Designing a minibinder against an L,D-TPase catalytic domain

The starting design is a 70-residue minibinder that lays a strand along the edge of a sheet in its target, an L,D-TPase catalytic domain-containing protein from Bacillales. All structures and binding outcomes here are a model's predictions, not measurements.

Target: MKGVIGKNGFTTSKKEGDGKSPVGIYSFGTAFGSETKPGGLKLGYKKTTEYDYWIDDQTSQDYNKWKTYKGNPADKWKSFERMNHELYKYGTVIHYNTNPIVKGKGSAIFLHVWRGETKPTAGCVAMAEKNVLALLKWLDPAQEPHIIMGTEESLKSVK

Starting design: MIDKKEAIEDVIELLEEFKKSGELKGLDPDTPVLVFVRKLDDDSYDIIVIYGGDDGVFFEFLKARRRRRR

In silico complex, binder last:
């Protein structure tokens, strides 16, 4: 099983737009995808549409949240991700900076489908579609699943 | 709820055990890891460890069932 992370590696001090993946331990949120919910998933599942966004606008009260909006998103937000996307065919939220949300500390950290094994992300964790599906089926909320990510050295500094 | 500090400490200890056993020979402290953890019961959890280099290539070297006594 292979995966990729942010193009600028790991950080213990993530900021919006730094191209880095956050060192630490994080729970998982909702699963999502463009397809009907795959069999065997135990996470909640949101089937995406063209009206689904993740807000990375640092000036918005909606920063680092999923929003559904049928109007023009540029009327509400200066910046956002479209959730109905090829790379988000299957994925799940990694709860970095979600409780509480601190504006500017980074947003939109998911496990999702990669562009390829040599193509890093802007901060997400990405894998081949088959491995994303296998992990999604492995994740059961009743078992309190988490991801721990970083280097051995950086993980020693997590509080 | 999982004790996050203990889980990190257990993962670090597990990585050190793999280094000593020769399963991760040559792994240095700067090697990136992705570890998926799920609780099995009050004293144990199931783990998937993925480790690799800076070029975004990670090799799965397998799960461990970690049992804790306090």
């Amino acid at each position: 099983m292979k995966g990729v992370i942010g193009k600028n590696g790991f950080t213990t001090s993530k900021k919006e737009g730094d191209g880095k993946s956050p060192v630490g331990i994080y729970s998982f949120g909702t699963a999502f995808g463009s397809e009907t919910k795959p069999g065997g998933l135990k996470l909640g599942y949101k089937k995406t549409t063209e009206y689904d966004y993740w807000i990375d606008d640092q000036t918005s009260q909606d920063y680092n949240k999923w929003k559904t909006y049928k109007g023009n998103p540029a009327d509400k937000w200066k910046s956002f991700e479209r959730m109905n996307h090829e790379l988000y065919k299957y994925g799940t939220v990694i709860h970095y900076n979600t409780n509480p949300i601190v504006k500017g500390k980074g947003s939109a950290i998911f496990l999702h489908v990669w562009r390829g094994e040599t193509k890093p992300t802007a901060g997400c964790v990405a894998m081949a579609e088959k491995n994303v599906l296998a992990l999604l089926k492995w994740l059961d909320p009743a078992q309190e699943p988490h991801i721990i990510m970083g280097t051995e050295e950086s993980l020693k500094s997590v509080k | 709820m999982i004790d996050k500090k203990e889980a990190i400490e257990d993962v670090i200890e597990l990585l050190e055990e793999f280094k000593k056993s020769g399963e991760l020979k040559g792994l240095d402290p700067d090697t990136p890891v992705l570890v998926f953890v799920r609780k099995l019961d009050d004293d144990s959890y199931d783990i998937i460890v993925i480790y690799g280099g800076d070029d975004g290539v990670f090799f799965e070297f397998l799960k461990a069932r970690r049992r804790r006594r306090r």

Binder V33, V35, V37 and K39 pair through their backbones with target G150, I148, H146 and Q143. Between them, binder F36 sits among target F28, M127, L135, W138 and I147. The binder's first helix covers target I25, I148 and L155, and its third strand lies by the target's N-terminus. Each design below makes substitutions in the reference, the best binder so far, and is compared with it.

1. I8→Q is predicted to bind worse. In the first helix, isoleucine touches target I25, I148, L155 and V158. Glutamine stays against L155 and V158 and hydrogen-bonds to the L155 backbone, but leaves I25 and I148. The new bond probably cannot pay for putting a polar amide on a hydrophobic patch.

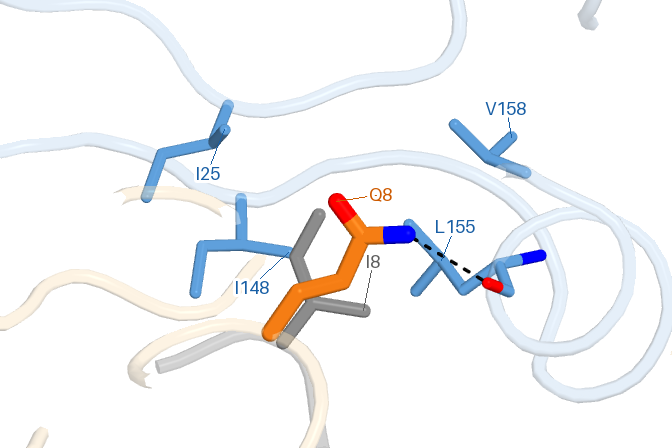
Binder I8→Q beside target I25, I148, L155 and V158, with the old side chain gray, the new one orange and the target blue. Dashes in these pictures mark polar contacts in a single prediction; the text counts only contacts that most of the models share.

2. K19→R is a better predicted binder and becomes the reference. Both residues form a salt bridge from the first helix to target E152, though arginine's broad guanidinium may meet the carboxylate more favorably. Binder L15 also settles against E152 and V37 against target H146, while I8 loses touch with target I148.

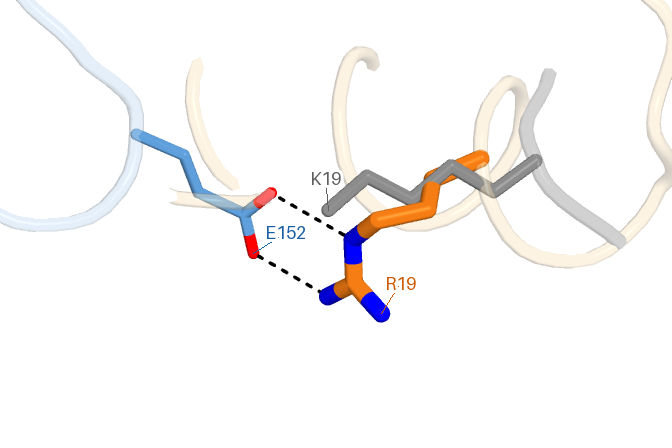
Binder K19→R with target E152.

3. T31→S leaves predicted binding about the same. Either side chain at this loop position only grazes target G150, T151 and E152, so threonine's methyl appears to do little. The reference keeps threonine.

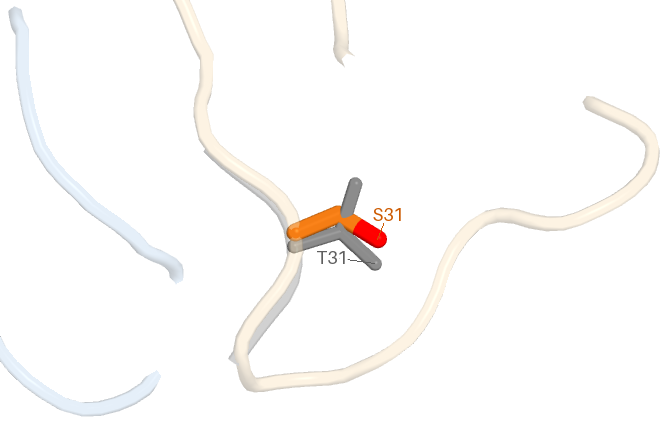
Binder T31→S, with no target residue near enough to be drawn.

4. With P32→N, the model again sees little difference, and proline stays. Asparagine rests against target F10 as proline does, suggesting that this loop contact does not need the ring.

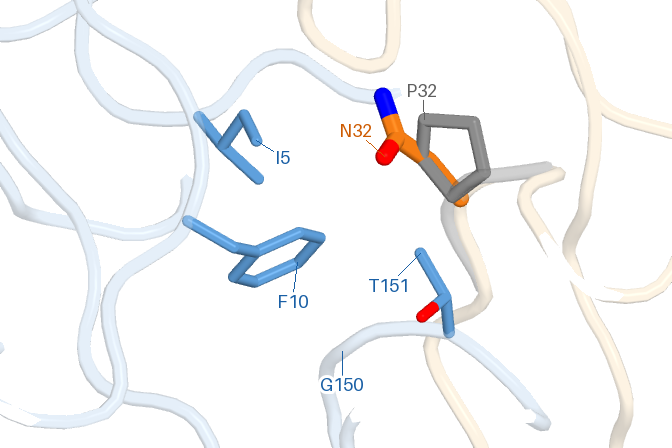
Binder P32→N near target I5, F10, G150 and T151.

5. D30→S is about as likely to bind as the reference, by the model, and is not kept. Aspartate skims target T151, and serine skims both T151 and E153. Removing a negative charge near an acidic stretch might seem useful, but this loop residue is probably too loosely engaged to matter.

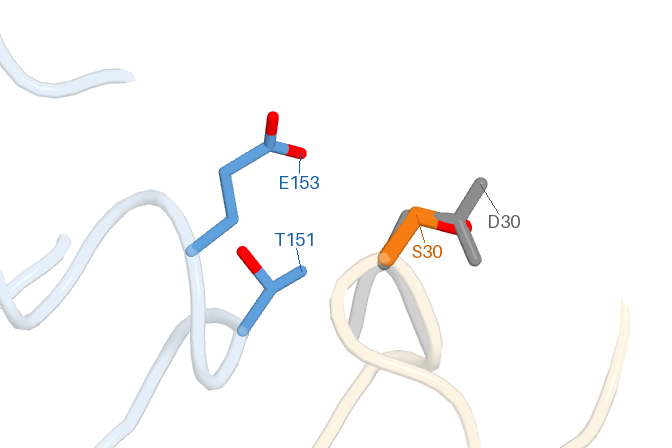
Binder D30→S near target T151 and E153.

6. K4→F/V37→Y/E60→I produces no clear change in predicted binding, so the reference stands. In the helix, F4 adds target H146 to the existing I25 contact. On the first strand, Y37 keeps its backbone bond to H146 but moves its side-chain contact to target I148. I60 gives up a faint touch on the target's N-terminus, and binder K39 loosens against target Q143. Gains and losses may cancel.

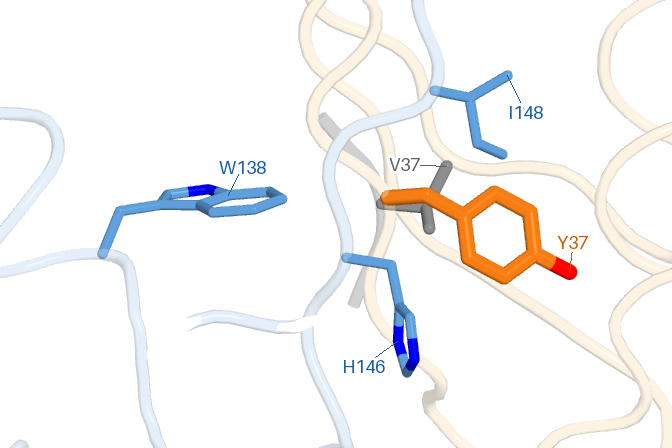
Binder V37→Y with target W138, H146 and I148.

7. T31→S/K39→L/F58→L is predicted to bind better, and all three substitutions pass into the new reference. At the end of the first strand, L39 keeps the backbone pairing with target Q143 but lies against E144, giving up lysine's other Q143 contacts. On the third strand, L58 retains the backbone bond to target G3 and the contact with I5, while losing phenylalanine's packing against G3 and F10. S31 still only brushes the target and was neutral alone, which points toward the leucines, although this design cannot separate them.

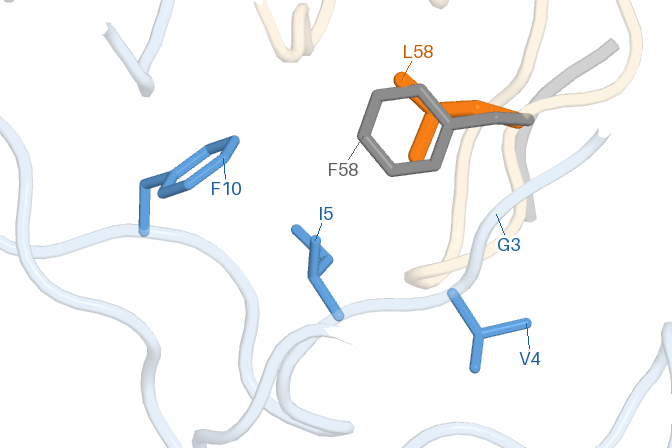
Binder F58→L with target G3, V4, I5 and F10.

8. L39→R is a poorer predicted binder. Arginine looks attractive locally, forming a salt bridge with target E144 and engaging Q143 more closely. However, binder I2, V35 and V37 lose their side-chain contacts with target E144, I148 and H146, respectively. The charge pair seems not to make up for looser packing along the strand.

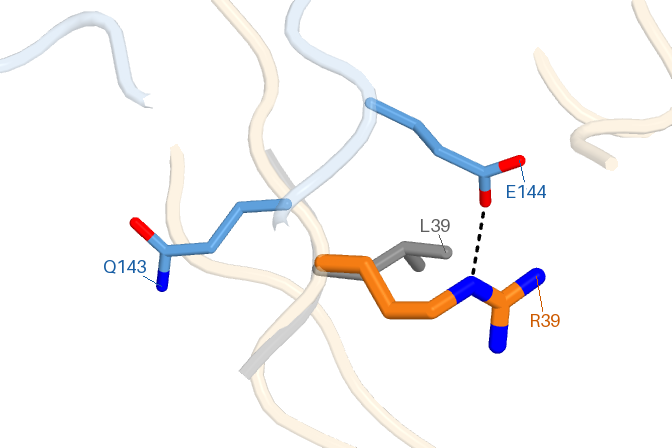
Binder L39→R with target Q143 and E144.

9. L39→K, restoring the original residue, is also predicted to bind worse. Lysine recovers its Q143 contacts, leaves target E144 and shows the same losses at binder I2, V35 and V37. This reversal isolates a benefit from L39. Leucine may fit the aliphatic part of E144 in a way that lets the whole strand sit closer.

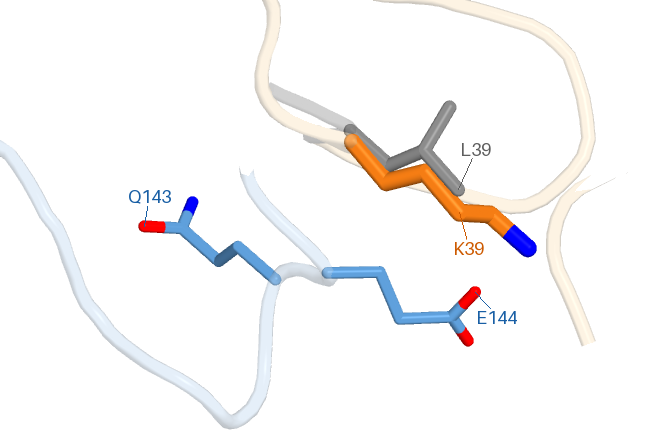
Binder L39→K with target Q143 and E144.

10. I12→K/R19→N/F36→A is far less likely to bind, by the model. In the helix, K12 loses isoleucine's packing against target L155 and K156, and N19 abandons the E152 salt bridge. A36 reaches only target W138, leaving most of the hydrophobic pocket empty. Binder P29 also loses its backbone bond to E152. Each loss could plausibly hurt, but their shares are unknown.

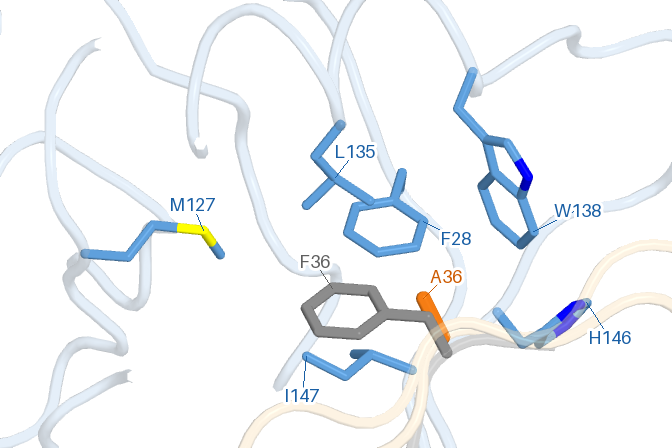
Binder F36→A amid target F28, M127, L135, W138, H146 and I147.

11. For L39→F/D46→L/F61→Y, predicted binding falls. F39 keeps the contact with target E144 and adds H146. On the second strand, L46 scarcely reaches target W138, which aspartate lay against, and on the third, Y61 loses phenylalanine's contact with target M1. Binder V35 and V37 also slip off target I148. Added hydrophobic bulk does not guarantee a closer fit, though no single substitution can be blamed.

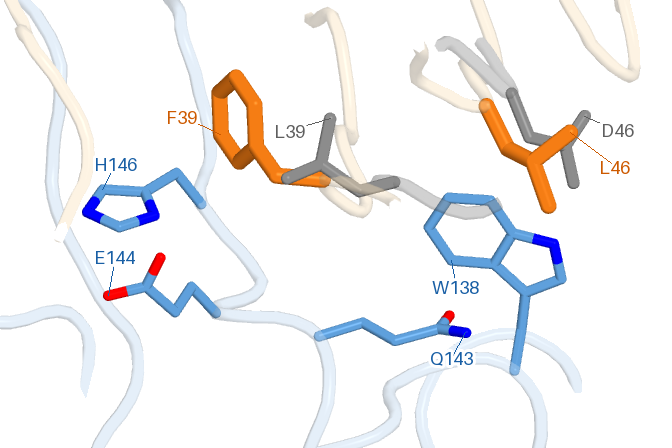
Binder L39→F/D46→L with target W138, Q143, E144 and H146.

12. K4→F/S31→Q/R38→H makes a poorer predicted binder. F4 again adds target H146, and Q31 remains peripheral. On the first strand, arginine lies along target W138, Q143 and P145 and hydrogen-bonds to the W138 backbone. Histidine loses that bond but makes others to Q143 and the D140 backbone, and touches L139. Losing the W138 bond may matter, but these richer local contacts do not readily explain the decline.

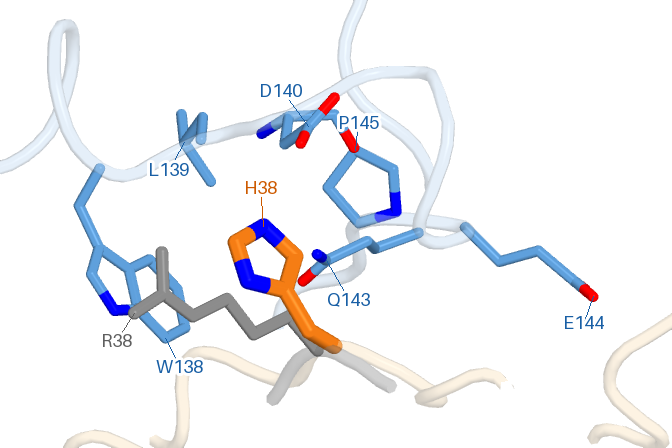
Binder R38→H with target W138, L139, D140, Q143, E144 and P145.

13. M1→F/V37→I/L40→K is predicted to bind worse. F1 is as marginal against target E144 as methionine, I37 keeps valine's contacts with target H146 and I148, and K40 loses only a glancing touch on target Q143. These changes explain little, although binder I2, V35 and V57 also lose packing contacts.

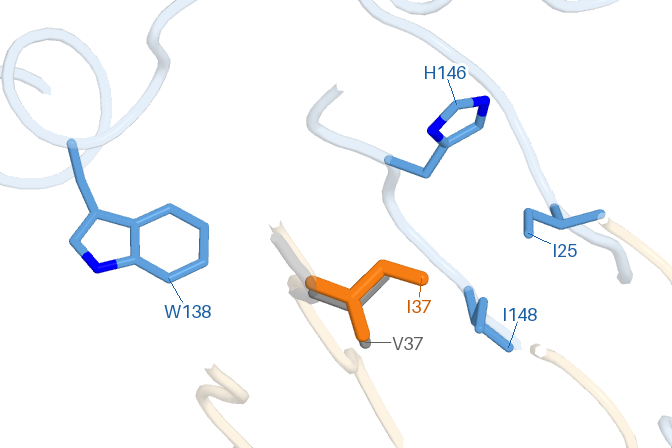
Binder V37→I with target I25, W138, H146 and I148.

14. By the model, R38→T/L39→S/F59→W is less likely to bind. T38 still touches target W138 and P145 but loses Q143 and the bond to the W138 backbone. S39 keeps its backbone pairing while trading target E144 for Q143. W59 meets target K2 just as phenylalanine does, so the two shortened side chains on the first strand are the likelier cause.

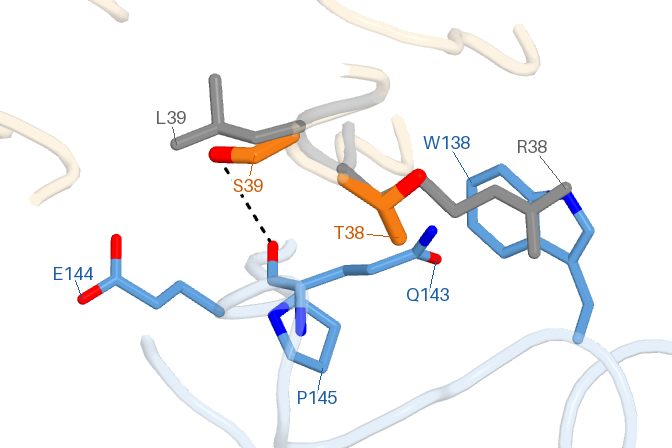
Binder R38→T/L39→S with target W138, Q143, E144 and P145.

15. F36→L is a poorer predicted binder. Leucine still meets target F28, L135, W138 and I147 but falls short of M127, as binder I50 now does too. With only this substitution made, the result suggests that the pocket needs the size and flat shape of the ring as well as its hydrophobicity.

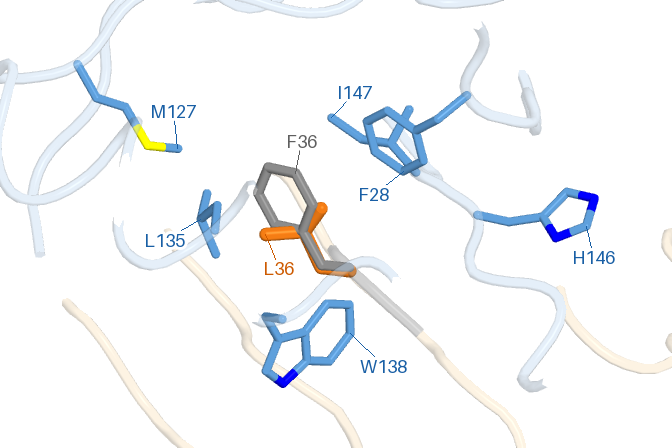
Binder F36→L amid target F28, M127, L135, W138, H146 and I147.

16. P29→E leaves predicted binding essentially unchanged and is not carried forward. The loop's backbone bonds to target E152 and E153 survive. Glutamate gains a salt bridge with target K156, but replaces proline's packing against E152 with a nearby like charge, and the effects may offset each other.

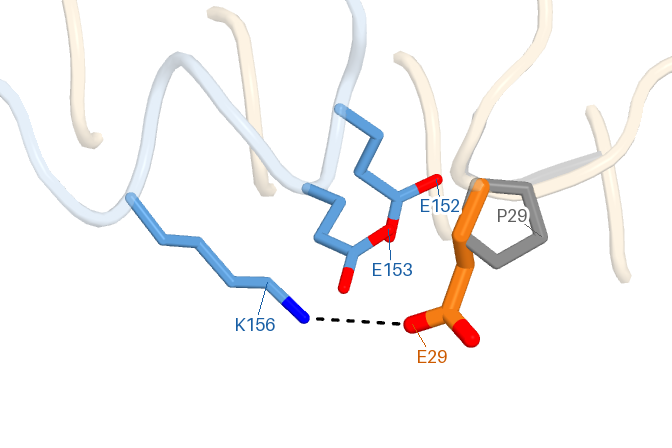
Binder P29→E with target E152, E153 and K156.

17. E16→H/R19→H/F36→M is predicted to bind worse. H16 removes a negative charge near target E152, but H19 offers that glutamate only a hydrogen bond in place of the salt bridge. M36 keeps target L135, W138 and I147 while losing F28 and M127. Any relief from repulsion is presumably outweighed by the weaker charge pairing, the less complete pocket filling, or both.

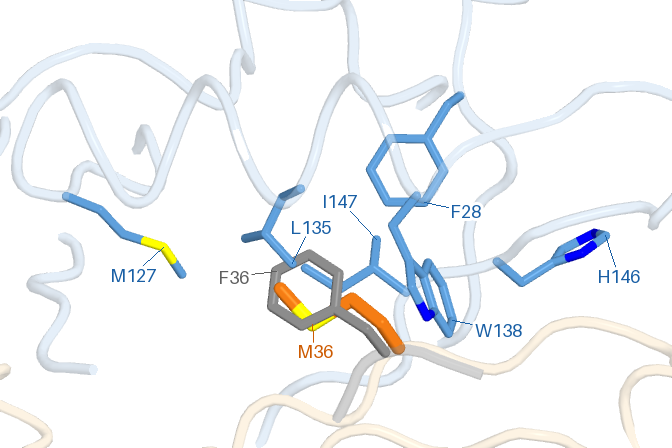
Binder F36→M amid target F28, M127, L135, W138, H146 and I147.

The best overall is design 7, carrying K19→R/T31→S/K39→L/F58→L. It is predicted to bind far better than the start, and the model is confident in its interface.

Final design: MIDKKEAIEDVIELLEEFRKSGELKGLDPDSPVLVFVRLLDDDSYDIIVIYGGDDGVLFEFLKARRRRRR

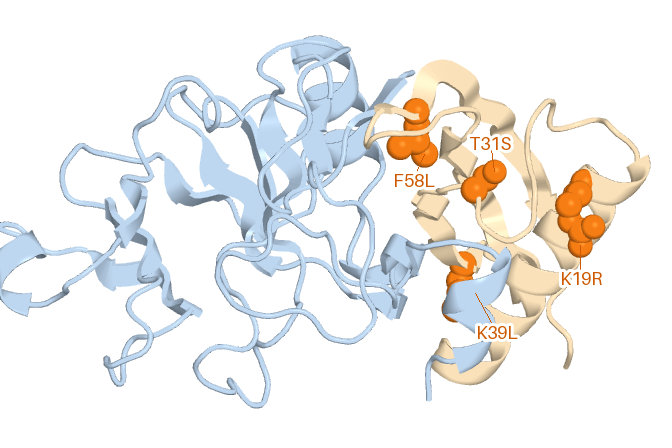
The final complex, with the target pale blue, the binder pale orange and side chains that differ from the start as orange spheres.

The predictions favor a binder strand paired along target Q143 to G150, with phenylalanine at position 36 filling the pocket between target F28, M127, L135, W138 and I147. At binder position 39 they prefer leucine, lying against target E144, to lysine or arginine. Binder R38 looks worth keeping against target W138, although it is only ever replaced alongside other substitutions.

On the binder's helix, they favor a hydrophobic residue at position 8, probably also at 12, and arginine at 19 facing target E152. Binder L58 is compatible with pairing to the target's N-terminus, though its own contribution is untested, and loop positions 29 to 32 tolerate the single substitutions tried. The changes to avoid are shrinking residue 36, making the helix's hydrophobic face polar, and trading close packing for an extra hydrogen bond or salt bridge.